The target is thiamine-phosphate diphosphorylase from Veillonella.

Target sequence: MDTFTIGNIGVGPIFSTQTKPNANPVGISYVYWAKQFSKFPIVAIGGIKTTNADIVWQAHPDFICVVSEITESDNIKNTVYELMTGYRKVR

Starting minibinder sequence: ESPAELSKELPEEAQKILRQPSSGRPGSALIILLFKGDDAKEVLKNPEKYKEAAKEAAKEAFENVKVNVLVGQPKKNKNAAAIIIQTKPQ

In silico complex, binder last:
């Protein structure tokens, strides 16, 4: 079992501080490509937020990783809810 | 610093979940929330609070799903914590 990591391949960063308005984010295209050829689960990471997660889900990564912050206890609820509804919309 | 390397550092239960490919069925999702610094300390101090919050939100977003939530700390990064959320159709 040869891999960059045990059992998965991280793909990213998917978004930078600013993406081009008229182009697919580089990471999204790479996620789609990696899904075609990888023997291992694909983890999408980098710049993923609740506001853009639905675009990431469209590339069908096996997992997404979001760097999150807690300012109040309900912030996790909102984050999870929005990430999951973005998944629901595209599946 | 990728989430794939982080999964290698997590407890064995979490690694097992993260090695599974998605089923592609509606309601099947796997999300990793990564926290650093003071947020990581808060998650690790009160893990059941954040597990329950994550479960509640996931169930509100999808009907008829089983939700599994794990909280962990990477072995090699004591300033980080992860919440791993897996859903499956019932």
């Amino acid at each position: 079992m040869d891999t960059f990591t045990i059992g998965n391949i991280g793909v990213g960063p998917i978004f930078s501080t600013q993406t081009k308005p008229n182009a697919n984010p580089v990471g999204i295209s790479y996620v789609y490509w990696a899904k075609q050829f990888s023997k291992f689960p694909i983890v999408a990471i980098g710049g993923i937020k609740t506001t853009n997660a639905d675009i990431v889900w469209q590339a069908h990564p096996d997992f997404i990783c979001v760097v999150s912050e807690i300012t109040e206890s309900d912030n996790i609820k909102n984050t999870v809810y929005e990430l999951m509804t973005g998944y629901r919309k595209v599946r | 610093e990728s989430p794939a390397e982080l999964s290698k550092e997590l407890p064995e239960e979490a690694q097992k979940i993260l090695r599974q490919p998605s089923s592609g069925r509606p309601g099947s999702a796997l999300i990793i929330l990564l926290f650093k610094g003071d947020d990581a300390k808060e998650v690790l101090k009160n893990p059941e609070k954040y597990k329950e919050a994550a479960k509640e939100a996931a169930k509100e977003a999808f009907e008829n799903v089983k939700v599994n939530v794990l909280v962990g700390q990477p072995k090699k990064n004591k300033n980080a914590a992860a919440i791993i959320i897996q859903t499956k159709p019932q």

All structures and binding outcomes here are computed predictions, not measurements.

## Mutant 1

The binder's Ile31 rests against target Trp57, Ile64, Leu83 and Met84, while its Asp39 touches target Glu69 and Ile70, hydrogen-bonding to the latter's backbone. What happens with valine in place of Ile31 and glutamate in place of Asp39?

The predicted effect is neutral, so the starting design stays. Val31 keeps the same partners. Glu39 trades Ile70 and the hydrogen bond for contact with target Thr71, which may compensate.

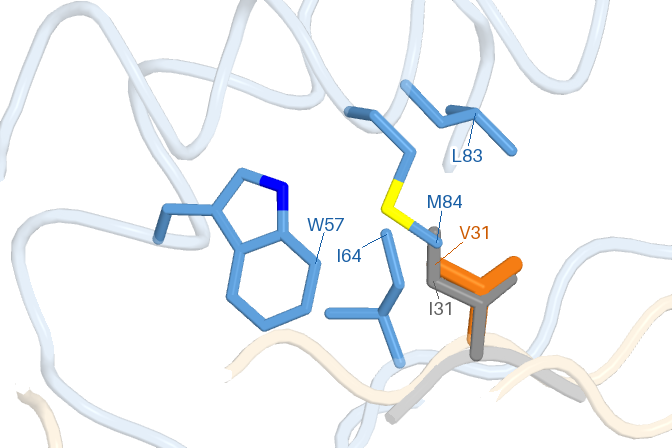
Valine (orange) in place of Ile31 (gray), with target Trp57, Ile64, Leu83 and Met84 (blue). Each close-up shows one of several predicted models, with close polar atoms joined by dashes; the description keeps to bonds found in a majority of the models.

## Mutant 2

Binder Ala61 sits against target Tyr81 and Met84 and makes a backbone hydrogen bond with Arg88. What follows from tyrosine in place of Ala61, with phenylalanine in place of Asp39 beside target Glu69 and Ile70?

The predicted effect is strongly negative, and both changes are dropped. No reliable binding arrangement emerges. Tyrosine may crowd the target helix, though losing the aspartate could also matter.

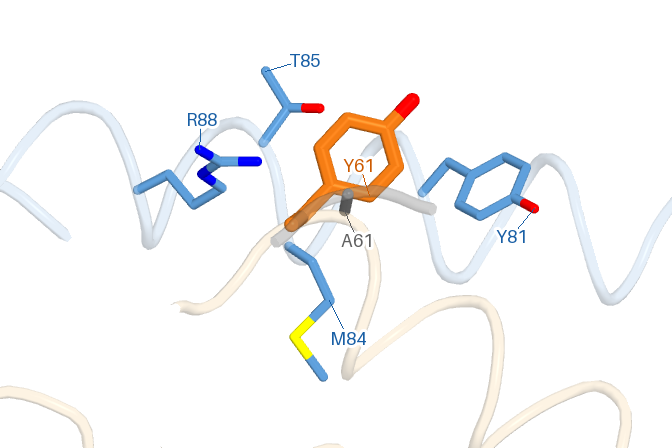
Tyrosine in place of Ala61, with target Tyr81, Met84 and Arg88.

## Mutant 3

Binder Ser28, in a loop, makes a backbone hydrogen bond to target Tyr87, and binder Glu60 leans on target Tyr81. What do leucine in place of Ser28 and tyrosine in place of Glu60 do?

They have essentially no predicted effect and are not kept. Both contacts persist, suggesting that neither requires the original side chain.

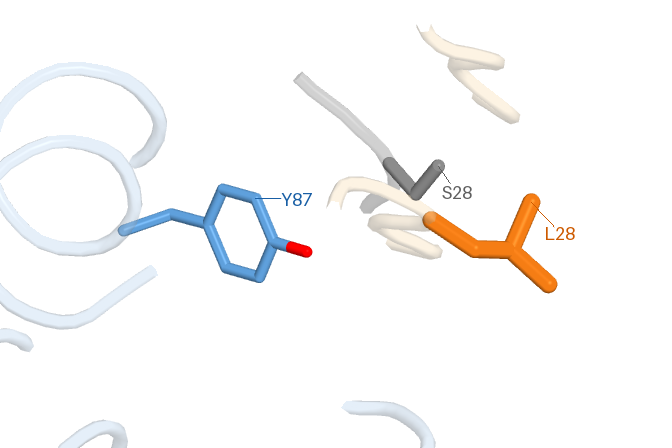
Leucine in place of Ser28, with target Tyr87.

## Mutant 4

In the binder's fourth helix, Lys49 grazes target Ser73, and Ala57 nestles among target Lys77, Val80 and Tyr81. How do asparagine in place of Lys49 and isoleucine in place of Ala57 fare?

A large negative effect is predicted, so neither is retained. The binder cannot be placed with confidence. Branched isoleucine may be too bulky between the helices, although it is not tested alone.

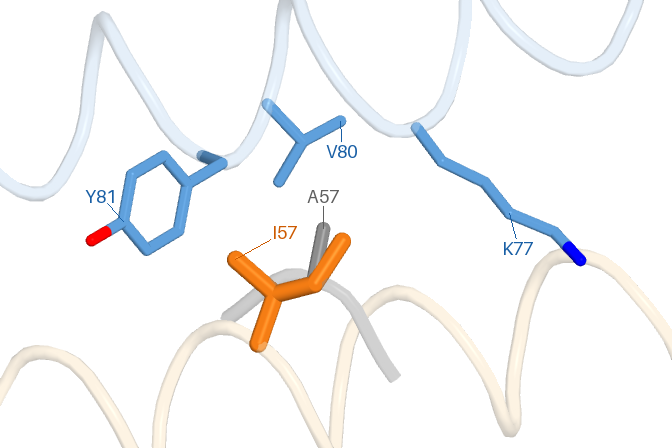
Isoleucine in place of Ala57, with target Lys77, Val80 and Tyr81.

## Mutant 5

Binder Glu1 has no lasting target contact, whereas Asp39 meets target Glu69 and Ile70. What about leucine in place of Glu1 and glutamate in place of Asp39?

The predicted effect is negligible, leaving the starting design in place. Leu1 only brushes target Ile45, and Glu39 again reaches target Glu69 and Thr71, apparently an even exchange.

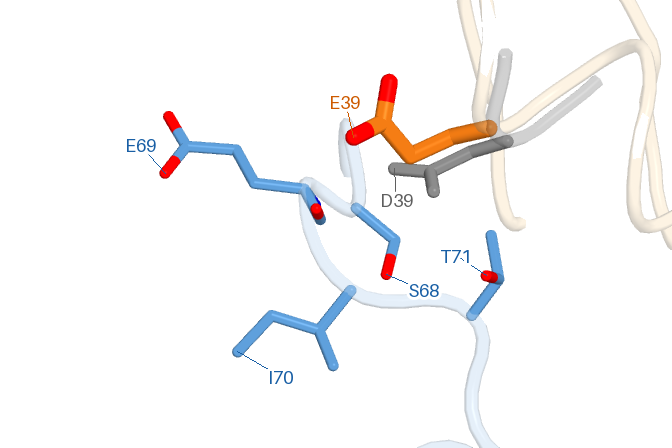
Glutamate in place of Asp39, with target Glu69, Ile70 and Thr71.

## Mutant 6

In the binder's second helix, Ile17 skims target Phe63, and Arg19 skims target Gly7, Asn8 and Pro41. What comes of tryptophan in place of Ile17 and leucine in place of Arg19?

The predicted effect is positive, making this the best design so far. Neither new residue holds a target contact. The binder shifts, bringing its Ile85 onto target Met84 and breaking its Ser22 backbone bond to target Asp62. These contacts do not clearly explain the gain.

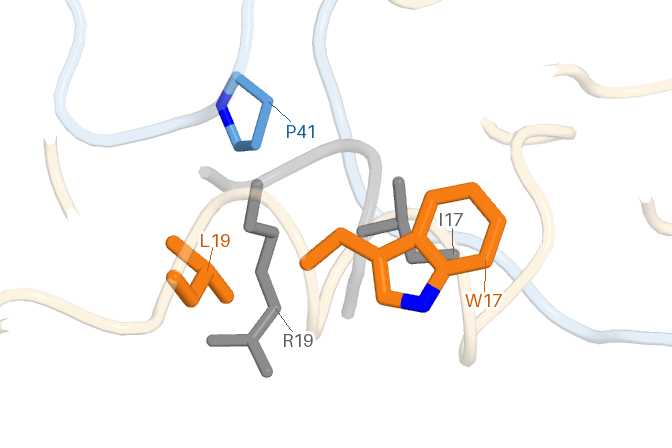
Tryptophan in place of Ile17 and leucine in place of Arg19, with target Pro41 and the old binder overlaid on the new pose.

## Mutant 7

Binder Tyr50 lies against target Ile70 and Ile76, and Ser28 has its backbone bond to target Tyr87. What results from serine in place of Tyr50 and arginine in place of Ser28?

The pair is rejected, with a strongly negative predicted effect. Arg28 keeps the bond, but Ser50 hardly reaches Ile76. The binder moves, and its Phe35 leaves target Glu69, Ile70 and Ile76. Removing the tyrosine ring plausibly loosens this hydrophobic cluster.

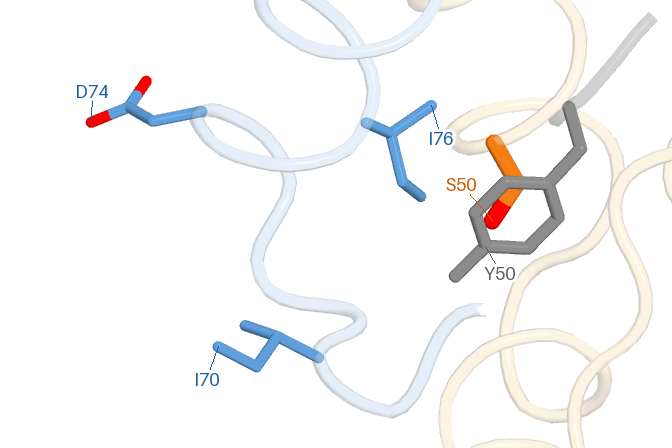
Serine in place of Tyr50, with target Ile70, Asp74 and Ile76.

## Mutant 8

Binder Lys8 has no stable target partner, while Tyr50 covers target Ile70 and Ile76. How does the design respond to valine in place of Lys8 and isoleucine in place of Tyr50?

The predicted effect is negative, and neither is kept. Val8 gains target Ile6, but Ile50 holds only Ile76, and binder Phe35 and Asp39 lose interactions with Ile70. A hydrophobic side chain without tyrosine's reach may be insufficient.

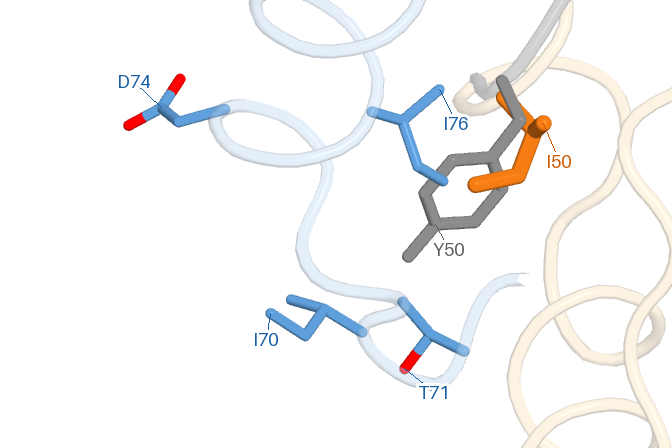
Isoleucine in place of Tyr50, with target Ile70, Thr71 and Ile76.

## Mutant 9

Binder Ile32 pairs backbones with target Ile64 and Val66 and touches Phe63 and Cys65. Binder Ala58 meets target Met84. What do valine in place of Ile32 and lysine in place of Ala58 bring?

Their predicted effect is negative, so both are discarded. Val32 preserves its contacts, but binder positions 31, 58 and 61 all lose Met84. The long, charged lysine probably suits this nonpolar patch poorly.

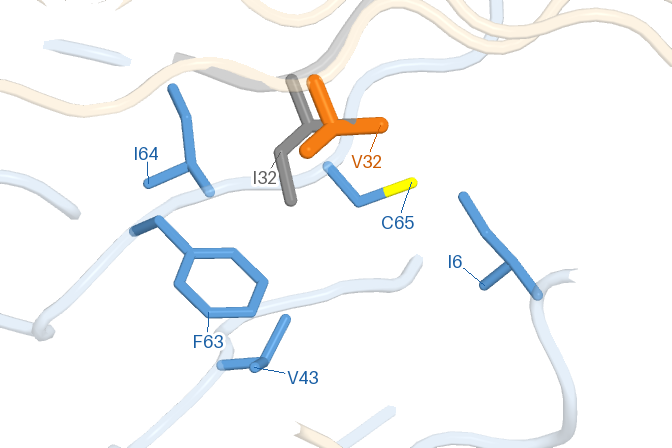
Valine in place of Ile32, with target Phe63, Ile64 and Cys65.

## Mutant 10

Leu33, on the binder's first strand, lightly contacts target Val66, Ser68, Ile76, Thr79, Val80 and Leu83. Binder Glu60 rests on target Tyr81. What happens with lysine in place of Leu33 and aspartate in place of Glu60?

The predicted effect is sharply negative, and the mutant is set aside. No dependable complex is modelled. Burying a charge among mostly hydrophobic residues is the likelier cause, though the shorter aspartate may contribute.

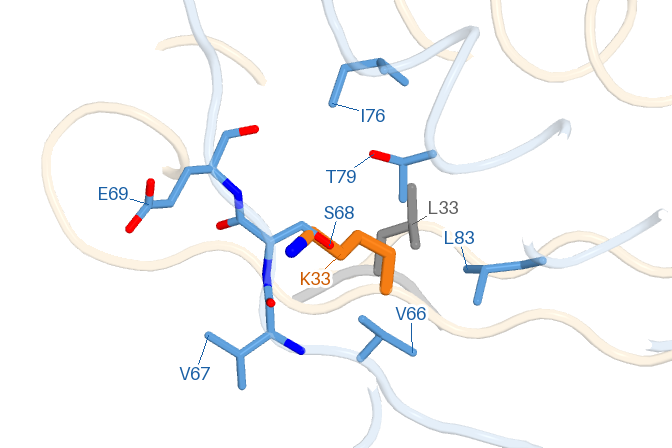
Lysine in place of Leu33, overlaid on the earlier pose, with target Val66, Ile76, Thr79 and Leu83.

## Mutant 11

Binder Gln15 lacks a consistent target contact, and Glu56 forms a salt bridge with target Lys77. What follows from tyrosine in place of Gln15 and arginine in place of Glu56?

A negative effect is predicted, and neither carries forward. Tyr15 finds target Pro41, but Arg56 puts a positive charge near Lys77. Turning attraction into repulsion probably outweighs the added packing.

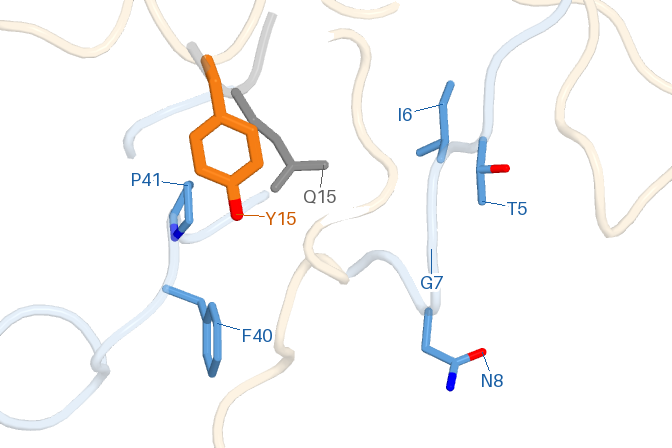
Tyrosine in place of Gln15, with target Ile6, Phe40 and Pro41.

## Mutant 12

Binder Leu19 makes no steady contact with the target, while Ala57 fits against target Lys77, Val80 and Tyr81. What about arginine in place of Leu19 and phenylalanine in place of Ala57?

The predicted effect is large and negative, so both are dropped. The binder has no convincing placement. Since the starting design accommodates Arg19, suspicion again falls on bulk at position 57.

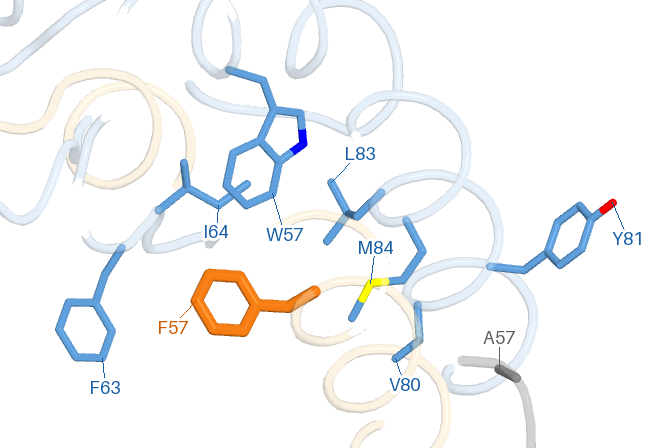
Phenylalanine in place of Ala57, overlaid on the earlier pose, with target Val80, Tyr81 and Met84.

## Mutant 13

Binder Glu9 and Leu10, where the first helix ends, both graze target Phe4. How do aspartate in place of Glu9 and isoleucine in place of Leu10 fare?

Here the predicted effect is negative, and the best design so far stands. Asp9 brushes target Thr5 and Ile6, and Ile10 reaches target Phe63. However, binder Ile31, Ala57 and Ile85 lose target Ile64, Tyr81 and Met84 respectively, suggesting that central packing suffers.

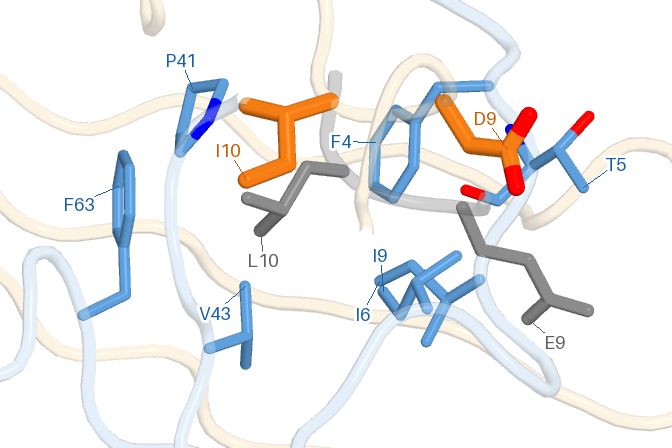
Aspartate in place of Glu9 and isoleucine in place of Leu10, with target Phe4, Ile6 and Phe63.

## Mutant 14

Binder Phe62 contacts target Met84, Tyr87, Arg88 and Arg91, and binder Ser28 has a backbone bond to Tyr87. What comes of leucine in place of Phe62 and histidine in place of Ser28?

The predicted effect is neutral, and neither is adopted. Although the binder shifts, His28 keeps the bond and Leu62 loses only Arg91. An aromatic ring seems dispensable at position 62.

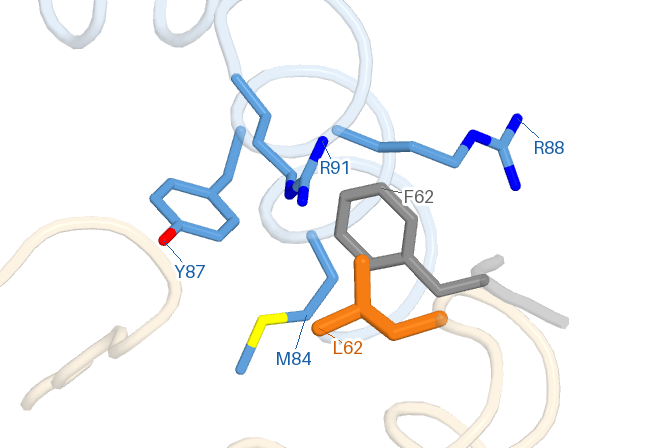
Leucine in place of Phe62, with target Met84, Tyr87, Arg88 and Arg91.

## Mutant 15

Binder Ser7 just reaches target Asn8, while Leu30 touches target Phe63 and pairs backbones with Ile64. What results from leucine in place of Ser7 and asparagine in place of Leu30?

The predicted effect is strongly positive, and this becomes the best design so far. Leu7 settles on target Cys65. Asn30 keeps the old contacts and adds a hydrogen bond to the backbone of target Asp62. The binder shifts, bringing its Pro21 onto target Pro41 and its Ala29 onto target Trp57. Both the hydrophobic packing and the amide's bond may help, but their shares cannot be separated.

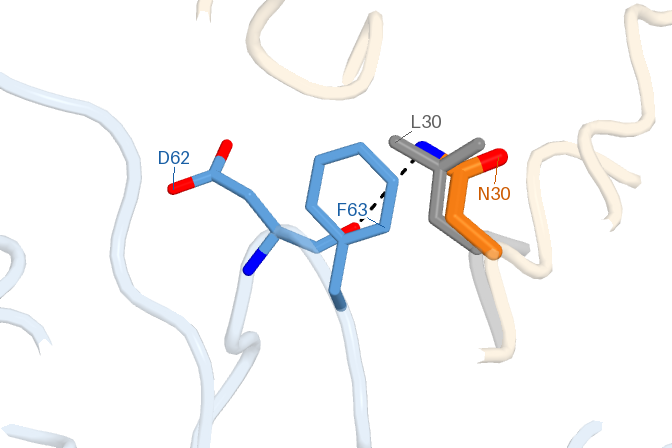
Asparagine in place of Leu30, with target Asp62 and Phe63.

## Mutant 16

Binder Pro3 touches target Ile45, and binder Thr87 touches target Met84. What do methionine in place of Pro3 and leucine in place of Thr87 do?

Their predicted effect is negative, so neither stays. Both keep their partners and Met3 adds target Val67, while binder Ala53 loses target Lys77. The contacts offer no clear explanation.

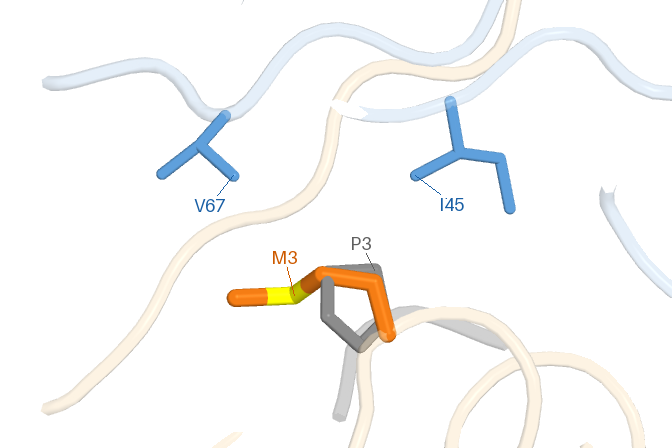
Methionine in place of Pro3, with target Ile45 and Val67.

## What the target favors

The best design overall is mutant 15, which carries Leu7, Trp17, Leu19 and Asn30 and is predicted to bind far better than the start.

Final sequence: ESPAELLKELPEEAQKWLLQPSSGRPGSANIILLFKGDDAKEVLKNPEKYKEAAKEAAKEAFENVKVNVLVGQPKKNKNAAAIIIQTKPQ

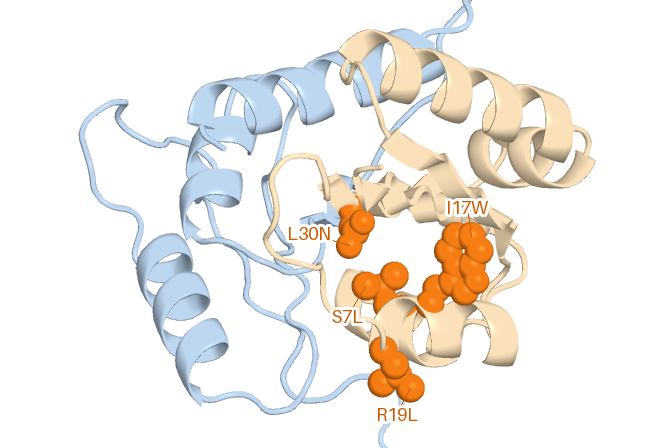
The final complex, with the target pale blue, the binder pale orange and side chains differing from the start as orange spheres.

The predictions favor a binder strand whose positions 30, 32 and 34 pair with the backbones of target Ile64, Val66 and Ser68, with hydrophobic side chains from 31 to 35. They favor asparagine at binder position 30 together with leucine at 7 and, for unclear reasons, tryptophan at 17 with leucine at 19.

Along the target helix, the preferred binder has small residues at 57, 58 and 61, an acidic residue at 56 facing target Lys77, and tyrosine at 50 against target Ile70 and Ile76. Binder position 62 accepts leucine or phenylalanine, 39 accepts either acidic residue, and 28 tolerates varied side chains.

As far as paired changes can show, the predictions disfavor bulk at binder positions 57 and 61, positive charge at 33, 56 and 58, and smaller residues at 50.